The target is a bacterial N-(5'-phosphoribosyl)anthranilate isomerase.

Target sequence: MRVKICGIRRPDDALTAARLGADAVGVLVGQLHPSAHFVSAADARAILATLPPFVSGVLVSHLSEPSALLALINQVRPAAVQIHSPMAVDAVAQVRRLHPGLTLIKAVHCDQADPVALVERYAAVVDGVVADSSNPSTGQVGGTGLTHDWNQTARLVQQSSTPVLLAGGLNPDNVRQAIARVNPWGVDVNSGVKGSDGFQCLKRMAEFIALAKSDEGRNNQPSQRR

Starting minibinder sequence: GYEEMYKLLVAKLLEAAEEYLVGDFKGFVKSYAKAYANVLLDDLLEYFEKKGRPPTDAEFQAFKEEEGANFLEIIKMYKKLFDQ

Predicted complex (target, then binder):
């Protein structure tokens, strides 16, 4: 099972996640104002520049305007971009055209009326999708009430021509159950591995990664689309 | 302030890439210059906020010259991909 640790704000946390076996780390960029989750473009570049080989640095962006995203890409120099916004297909296609070596991942919400149709609109212009199973209207996470969302994501995994990553409300207590129900290409965790100080907790990251990568949790999805 | 520095930076970026303000590519260069200037200026001001003082006029002029050259190199690369 592939594991992405998101919401990294310090270089040491990125290195710790990598040493613990994370396949990717994510940094959230593009805010002038205080979110405990966002860093500047300069800080993101410094964080991702510390990563060892075979650990992908992911720029996570909420920007819908392609020129704004392109500006961040050139400053951050990531290996991959997670487009966590309603950016239009033709705008994503422009980003892909101008950065042909860049891995592109589109976030989709499973509470959409037809998430398979949504994913297939992006499939020609992205290398994967992140299915966010969190319920934005209720904000509930932690395994309770997620069964319906995981069932929808499982259908997305089965029906999608593109690799599907599972995100939203994951933590060490629920990640094995989530993998068993959804069978995703990988899992993406943010707040579920943070401690009381709001930064990544070594113990929780280690538990999450170990549980996700155990033989019982291992996923062998046949599609390896680019 | 910020707005004046932003306008001066956008103008410098467009000046540096003036020969690329042609045809269908012109609109892209203008849109990208505005977006890129925002990111650059935010980084510059964060750097000087940590130093506890604003940039001097000389520091801002040097920044504009350096970033104008960087912008031109990005635009050259994008032009090749835009034409494919």
């Amino acid at each position: 099972m592939r594991v992405k640790i998101c919401g990294i704000r310090r270089p040491d946390d990125a290195l710790t996640a990598a040493r613990l076996g994370a396949d990717a780390v994510g940094v959230l960029v593009g805010q002038l104002h205080p979110s405990a989750h966002f860093v500047s473009a300069a800080d993101a570049r410094a964080i991702l520049a510390t990563l060892p080989p075979f650990v992908s640095g992911v720029l996570v962006s909420h920007l819908s305007e392609p020129s704004a995203l392109l500006a961040l890409i050139n400053q951050v120099r990531p290996a991959a971009v997670q487009i966590h916004s309603p950016m239009a297909v033709d705008a994503v296609a422009q980003v892909r055209r101008l950065h042909p070596g860049l891995t592109l991942i589109k976030a989709v919400h499973c509470d959409q009326a037809d998430p398979v149709a949504l994913v297939e609109r992006y499939a020609a212009v992205v290398d994967g999708v992140v299915a966010d199973s969190s319920n934005p209207s209720t904000g509930q996470v932690g395994g309770t009430g997620l069964t319906h969302d995981w069932n929808q994501t499982a259908r997305l995994v089965q029906q999608s021509s593109t690799p599907v990553l599972l995100a939203g409300g994951l933590n060490p207590d629920n990640v094995r159950q989530a993998i068993a129900r959804v069978n995703p290409w990988g899992v993406d965790v943010n707040s579920g591995v943070k401690g009381s100080d709001g930064f990544q907790c070594l113990k929780r990251m280690a538990e999450f990664i170990a549980l996700a990568k155990s033989d019982e949790g291992r996923n062998n999805q046949p599609s390896q689309r680019r | 302030g910020y707005e004046e520095m932003y306008k001066l930076l956008v103008a410098k970026l467009l000046e540096a890439a003036e020969e690329y303000l042609v045809g269908d590519f012109k609109g892209f260069v203008k849109s990208y210059a505005k977006a890129y200037a925002n990111v650059l200026l935010d980084d510059l001001l964060e750097y000087f906020e940590k130093k506890g003082r604003p940039p001097t006029d000389a520091e801002f002029q040097a920044f504009k010259e350096e970033e104008g050259a960087n912008f031109l190199e990005i635009i050259k690369m994008y032009k090749k991909l835009f034409d494919q």

All the structures and binding effects described here come from computed predictions, not from measurements.

Round 1. A quick check on the binder substitution Ala35Gly: is it a gain, a loss or a wash for predicted binding?

Result: A loss, so the starting design remains the running best. Ala35, in the binder's second helix, rests against target Ser67, whereas glycine only grazes Ser67, Ala68 and Ala71. Other contacts shift too: some appear, but the hydrogen bonds to target Gln75 and Ser40 disappear. Alanine's methyl group probably helps both to seat the helix and to keep it rigid.

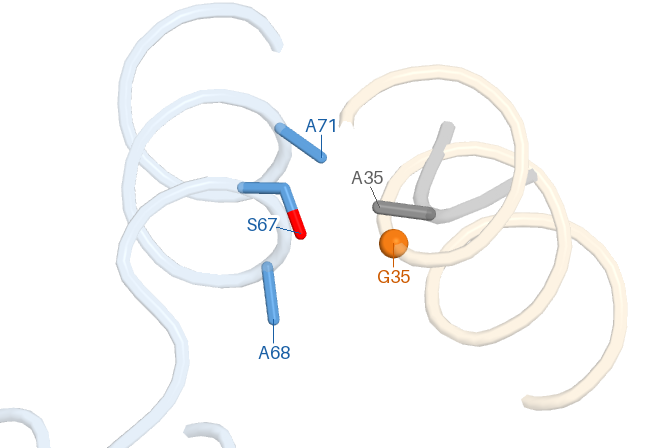
Ala35Gly beside target Ser67, Ala68 and Ala71, with the old side chain in gray, the new residue in orange and the target's residues in blue. These views use one predicted model apiece and draw its polar contacts as dashes; the description keeps to bonds found in a majority of the models.

Round 2. What does Asp43His do to predicted affinity for the target?

Result: It reduces it. Binder Asp43, in the second helix, touches target Ala42 and hydrogen-bonds to target Gln75. Histidine keeps only the Ala42 contact, which suggests that its rigid ring gives up Gln75 and offers nothing in return.

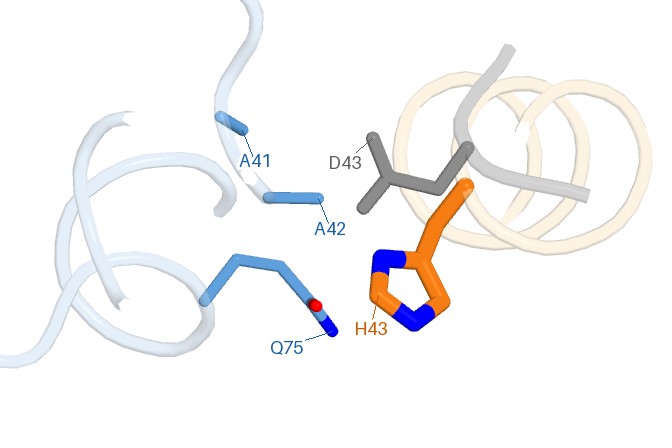
Asp43His with target Ala41, Ala42 and Gln75.

Round 3. What is the verdict on Leu81Trp: a help, a hindrance or neither for modelled binding?

Result: A hindrance. Leu81, in the binder's third helix, lies against target Leu98 and Pro100, and tryptophan meets the same nonpolar pair. The contacts do not explain the drop, although the larger ring may be harder to accommodate.

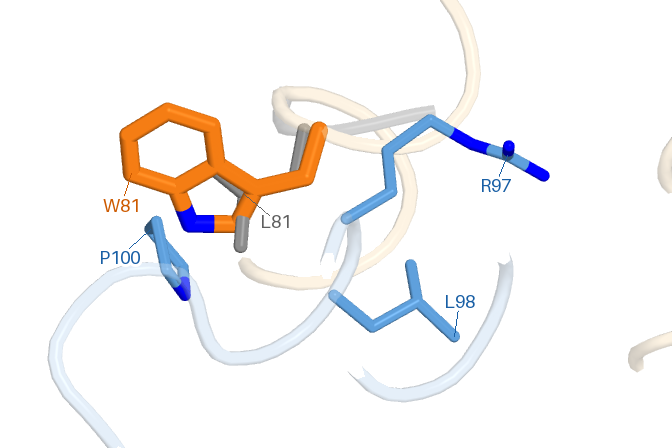
Leu81Trp with target Arg97, Leu98 and Pro100.

Round 4. Is Tyr78Trp a predicted gain, loss or wash?

Result: A large loss. Tyr78, in the binder's third helix, sits against target Leu98 and His99 and hydrogen-bonds to Asn74 and His99. With tryptophan, the binder cannot be placed reliably on the target, so its new contacts are unknown. A bulkier ring without the hydroxyl probably cannot reproduce tyrosine's combination of packing and hydrogen bonding.

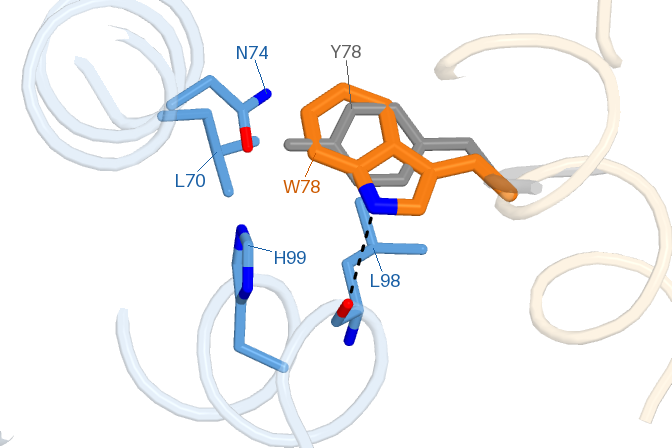
Tyr78Trp with target Leu70, Asn74, Leu98 and His99.

Round 5. How does Glu46Arg/Met77His affect computed affinity?

Result: It leaves it about the same, and neither substitution is kept. In the binder's second helix, Glu46 hydrogen-bonds to target Ser40 but lies near the like charge of the target's Asp43. Arginine removes that repulsion and touches Ser40 without the bond. In the third helix, Met77 only brushes target Asn74, and histidine finds no lasting partner. Elsewhere, binder Ala35 gains target Ala68, while binder Val39 and Leu81 lose target Ala71 and Pro100, respectively. These changes may simply cancel.

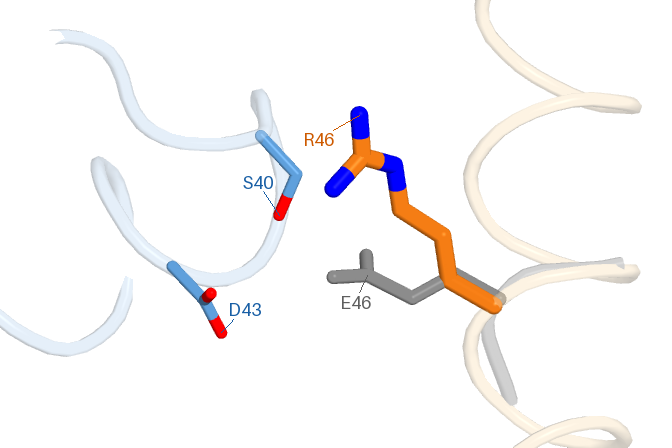
Glu46Arg with target Ser40 and Asp43.

Round 6. Is Tyr32Asp/Tyr36Phe expected to help binding, hinder it or do neither?

Result: It hinders it greatly. Both tyrosines belong to the binder's second helix. Tyr32 covers target Ser67, Leu70 and Ala71 and hydrogen-bonds to Asn74, while Tyr36 leans on target Ala71 and Gln75. The variant yields no dependable bound structure. A short, charged aspartate on a largely nonpolar patch is the likelier culprit, but this round cannot separate the two substitutions.

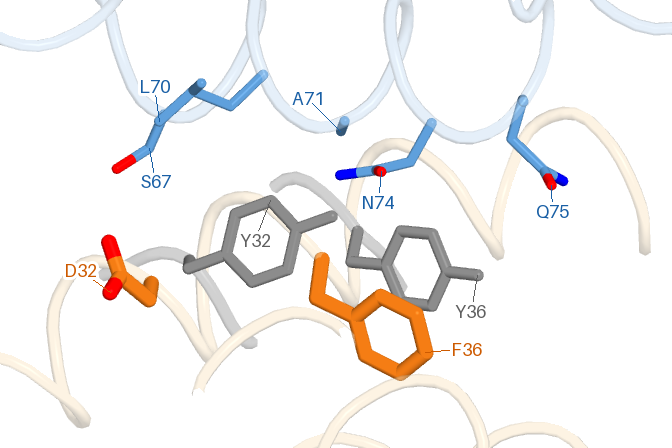
Tyr32Asp/Tyr36Phe laid onto the earlier design's pose, with target Ser67, Leu70, Ala71, Asn74 and Gln75.

Round 7. A quick check on Tyr32Leu: gain, loss or wash in the prediction?

Result: A large loss. Where binder Tyr32 spreads over target Ser67, Leu70 and Ala71, leucine leaves the binder's placement uncertain. Nonpolar character alone seems insufficient here, and the patch may need the reach and flat face of an aromatic ring.

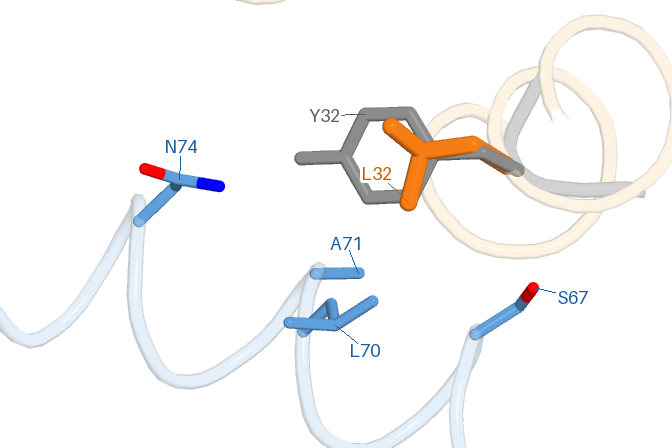
Tyr32Leu overlaid on the earlier design's pose, with target Ser67, Leu70, Ala71 and Asn74.

Round 8. What does Tyr78His do to modelled affinity?

Result: It reduces it sharply. No trustworthy complex emerges to compare with binder Tyr78's hold on target Asn74, Leu98 and His99. Histidine is aromatic and can form hydrogen bonds, but it is probably too short to put its polar atoms where tyrosine puts its hydroxyl.

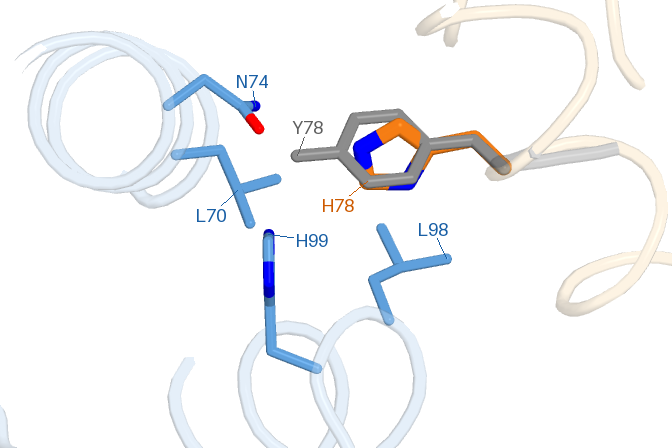
Tyr78His laid onto the earlier design's pose, with target Leu70, Asn74, Leu98 and His99.

Round 9. What is the verdict on Leu40Glu/Asp42Phe: a help, a hindrance or neither for predicted binding?

Result: A major hindrance. In the binder's second helix, Leu40 only skims target Gln75, and Asp42 only skims target Leu32. Such faint contacts do not explain why the variant has no convincing bound arrangement. Exchanging nonpolar and charged character at both sites might disturb the binder's own fold, but neither substitution can be singled out.

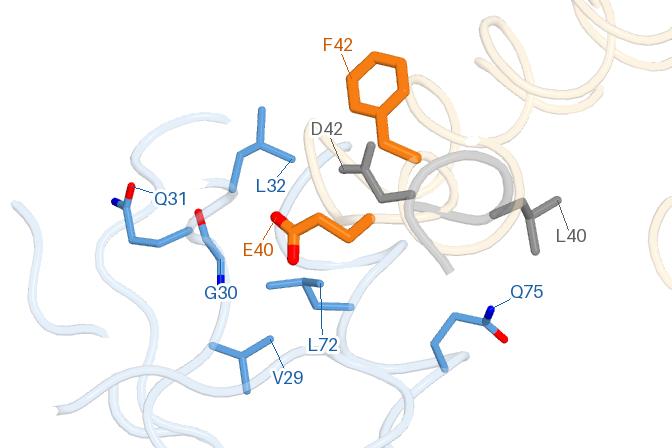
Leu40Glu/Asp42Phe overlaid on the earlier design's pose, with target residues including Gln31, Leu32, Leu72 and Gln75.

Round 10. Is Ala35Val a computed gain, loss or wash?

Result: A large loss. Binder Ala35 fits against target Ser67, and with valine the binding geometry becomes uncertain. Valine branches close to the backbone, so it may crowd the target, and it also suits helices less well. Together with the glycine result, this suggests a space sized for a methyl group.

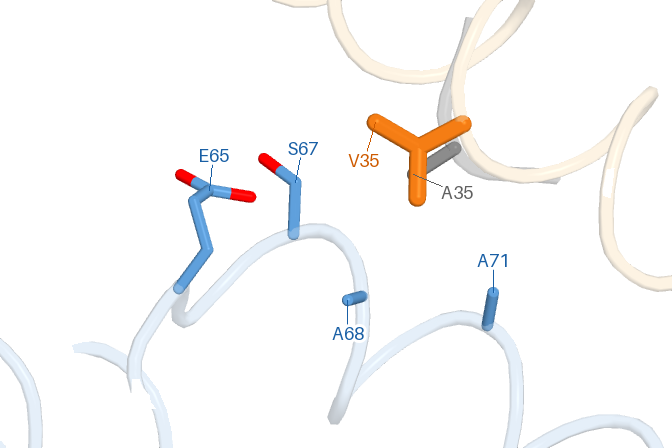
Ala35Val with target Glu65, Ser67, Ala68 and Ala71.

Round 11. What does Phe82Trp do to predicted affinity?

Result: It raises it, and this variant becomes the running best. Phe82, in the binder's third helix, makes only glancing contact with target Arg97 and Leu98. Trp82 forms a hydrogen bond with Arg97 that involves the backbone. Tryptophan is larger and carries a ring NH that phenylalanine lacks, and either feature may help secure this end of the helix.

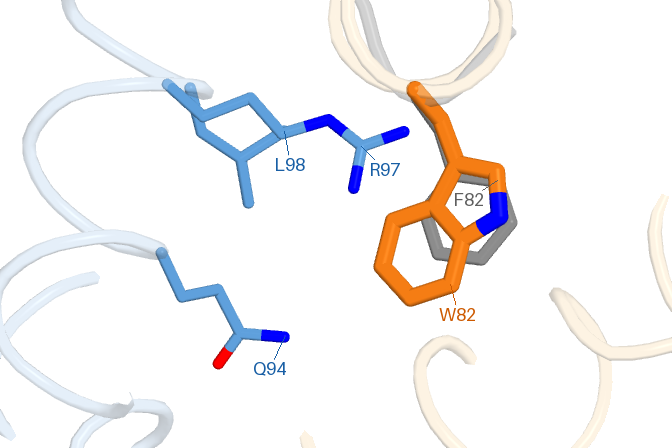
Phe82Trp with target Gln94, Arg97 and Leu98.

Round 12. Is Leu81Gly a help, a hindrance or neither for computed binding?

Result: A major hindrance relative to the running best, which now carries Trp82. Binder Leu81 presses against target Leu98 and Pro100, whereas glycine scarcely reaches Arg97 and Leu98. The neighbouring Trp82 also loses its hydrogen bond to target Arg97. Removing the side chain probably both leaves a gap and loosens the end of the helix.

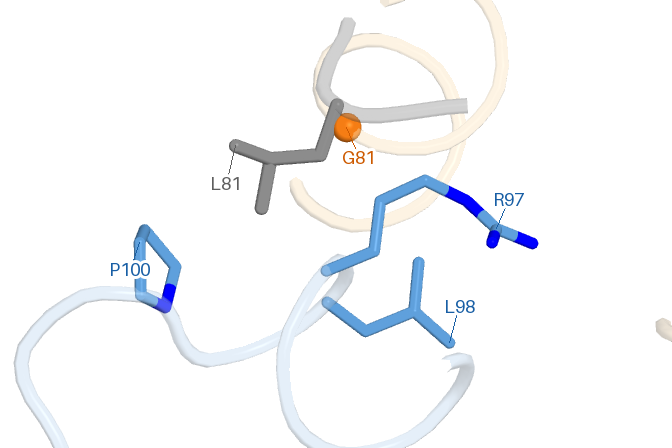
Leu81Gly with target Arg97, Leu98 and Pro100.

Round 13. A quick check on Tyr78Leu: gain, loss or wash for modelled binding?

Result: A large loss. Leucine's side chain cannot make binder Tyr78's hydrogen bonds to target Asn74 and His99, and the variant has no well-defined position on the target. Since tryptophan and histidine also fare badly, the site appears to need tyrosine's ring and hydroxyl together.

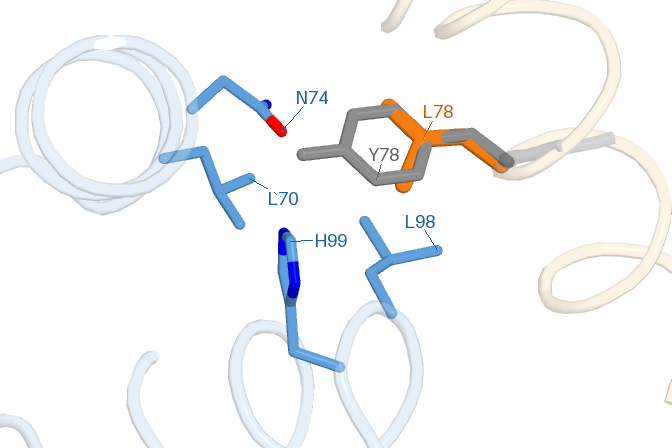
Tyr78Leu laid onto the earlier design's pose, with target Leu70, Asn74, Leu98 and His99.

Round 14. How does Tyr32Ser affect expected affinity?

Result: It reduces it sharply. In the running best, binder Tyr32 lies on target Leu70 and Ala71 and hydrogen-bonds to Asn74, but serine merely brushes Ser67. The effect spreads: binder Ser31 and Trp82 lose their hydrogen bonds to target Ser67 and Arg97, and binder Leu81 loses target Pro100. The ring at position 32 thus seems to help seat both helices.

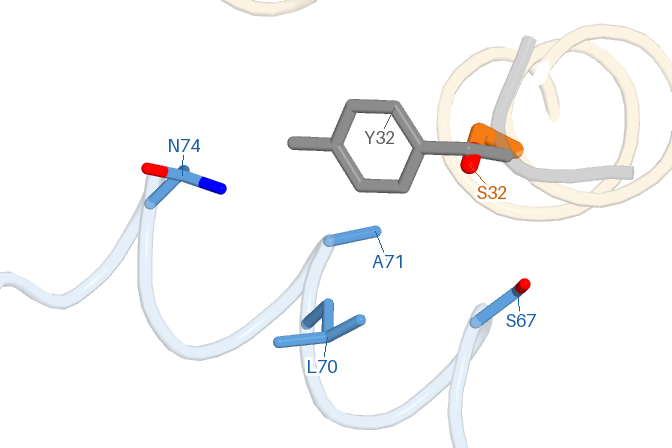
Tyr32Ser with target Ser67, Leu70, Ala71 and Asn74.

Round 15. What is the verdict on Trp82Gln: a predicted help, a hindrance or neither?

Result: A major hindrance, so Trp82 stays in the binder. Glutamine loses the hydrogen bond to target Arg97 and makes no persistent contact, and an added contact between binder Tyr32 and target Ser67 does not compensate. Glutamine can donate hydrogen bonds too, so tryptophan's size and rigidity probably matter.

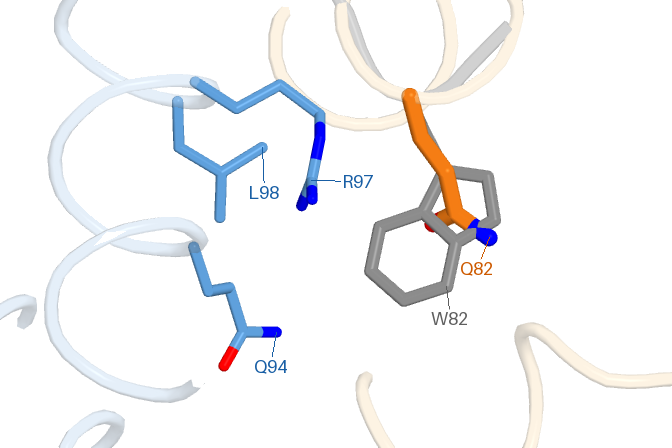
Trp82Gln with target Gln94, Arg97 and Leu98.

Round 16. Is Asp43Met a gain, a loss or a wash for predicted binding?

Result: A gain, and Met43 joins Trp82 in the running best. Binder Asp43 touches target Ala42 and Gln75 and hydrogen-bonds to the latter. Methionine gives up that bond but keeps both contacts and adds target Ala41, while binder Tyr36 now hydrogen-bonds to Gln75. A flexible, nonpolar chain plausibly suits the two alanines and, unlike histidine, stays in touch with Gln75.

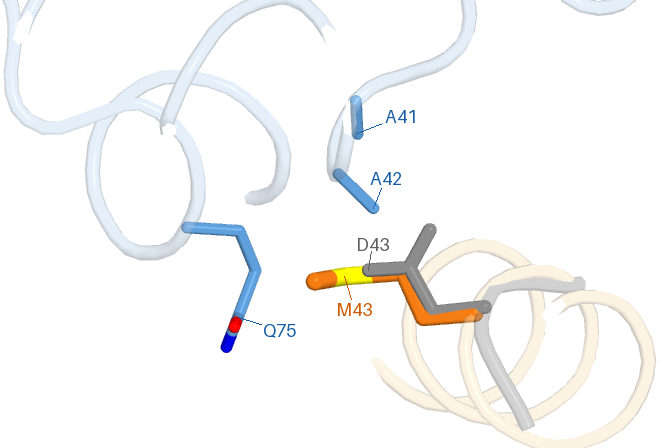
Asp43Met with target Ala41, Ala42 and Gln75.

Round 17. What does Tyr32Phe/Leu40Val do to computed affinity?

Result: It raises it, and both substitutions enter the running best. Binder Phe32 keeps a ring on target Leu70 and Ala71, without tyrosine's Ser67 contact or its hydrogen bond to Asn74. Binder Val40 settles against target Gln75, which Leu40 hardly reaches, while binder Tyr36 loses its contact with target Ala71 and its bond to Gln75. Neither substitution is tested alone, so the credit belongs to the pair. Still, the ring at position 32 appears to matter more than the hydroxyl.

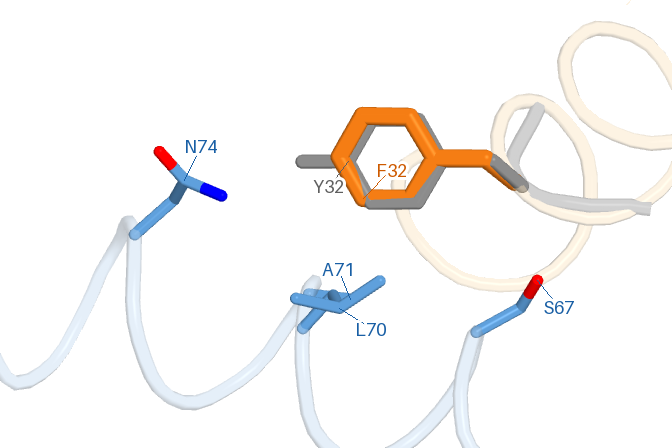
Tyr32Phe with target Ser67, Leu70, Ala71 and Asn74.

Round 18. Is Leu81Glu a help, a hindrance or neither for modelled binding?

Result: Neither, really, and the running best keeps Leu81. Glutamate still lies against target Leu98 and Pro100, although a backbone hydrogen bond to target Arg97 is lost. Its methylene groups may stand in for leucine while its charge points toward solvent. Given the glycine and tryptophan results, size seems to count for more than polarity here.

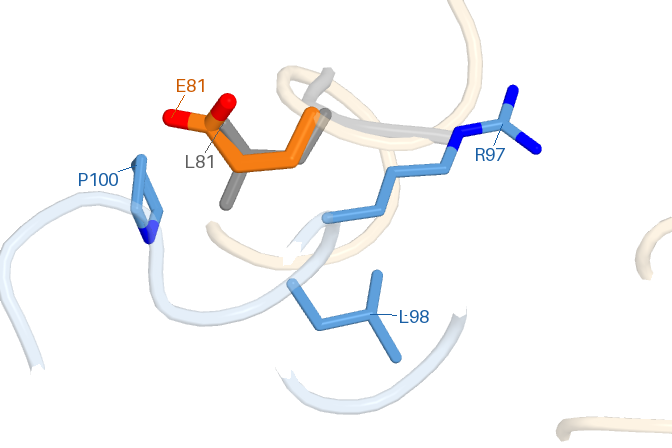
Leu81Glu with target Arg97, Leu98 and Pro100.

The best design overall is the one from round 17, which carries Tyr32Phe/Leu40Val/Asp43Met/Phe82Trp. It ranks far above the starting design in predicted binding, and its interface is modelled with confidence.

Final sequence: GYEEMYKLLVAKLLEAAEEYLVGDFKGFVKSFAKAYANVVLDMLLEYFEKKGRPPTDAEFQAFKEEEGANFLEIIKMYKKLWDQ

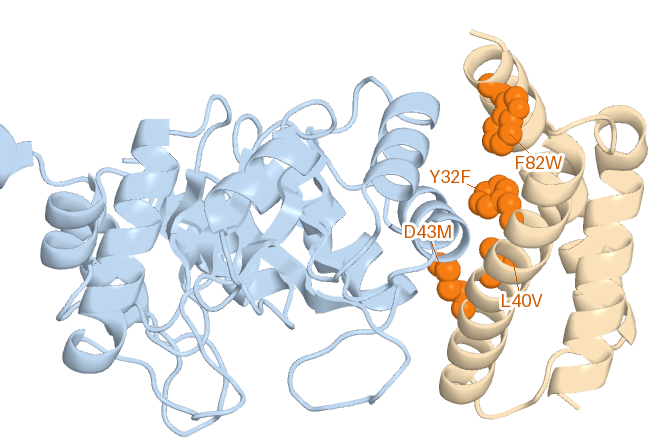
The whole final complex, with the target in pale blue, the binder in pale orange and the side chains of Tyr32Phe/Leu40Val/Asp43Met/Phe82Trp as orange spheres.

For this target, the predictions favor a binder anchored by aromatic side chains on its second and third helices. Position 32 calls for a ring over target Leu70 and Ala71, and phenylalanine serves, at least alongside Val40. Position 78 calls for tyrosine, which lies against target Leu98 and hydrogen-bonds to Asn74 and His99. At position 82, tryptophan is preferred beside target Arg97.

Around these anchors, the predictions favor alanine at position 35 against target Ser67, methionine at 43 across target Ala41, Ala42 and Gln75, and a medium-sized side chain at 81 against target Leu98 and Pro100. Binder Phe28, Val39 and Ile74 add packing, Ser31 hydrogen-bonds to target Ser67, and Lys50 forms a salt bridge with target Asp43, although no round tests these positions.

The predictions argue against removing the ring at binder position 32, replacing Tyr78, or making Ala35 smaller or larger. They also disfavor histidine at 43, glycine or tryptophan at 81, glutamine at 82 and the Leu40Glu/Asp42Phe pair.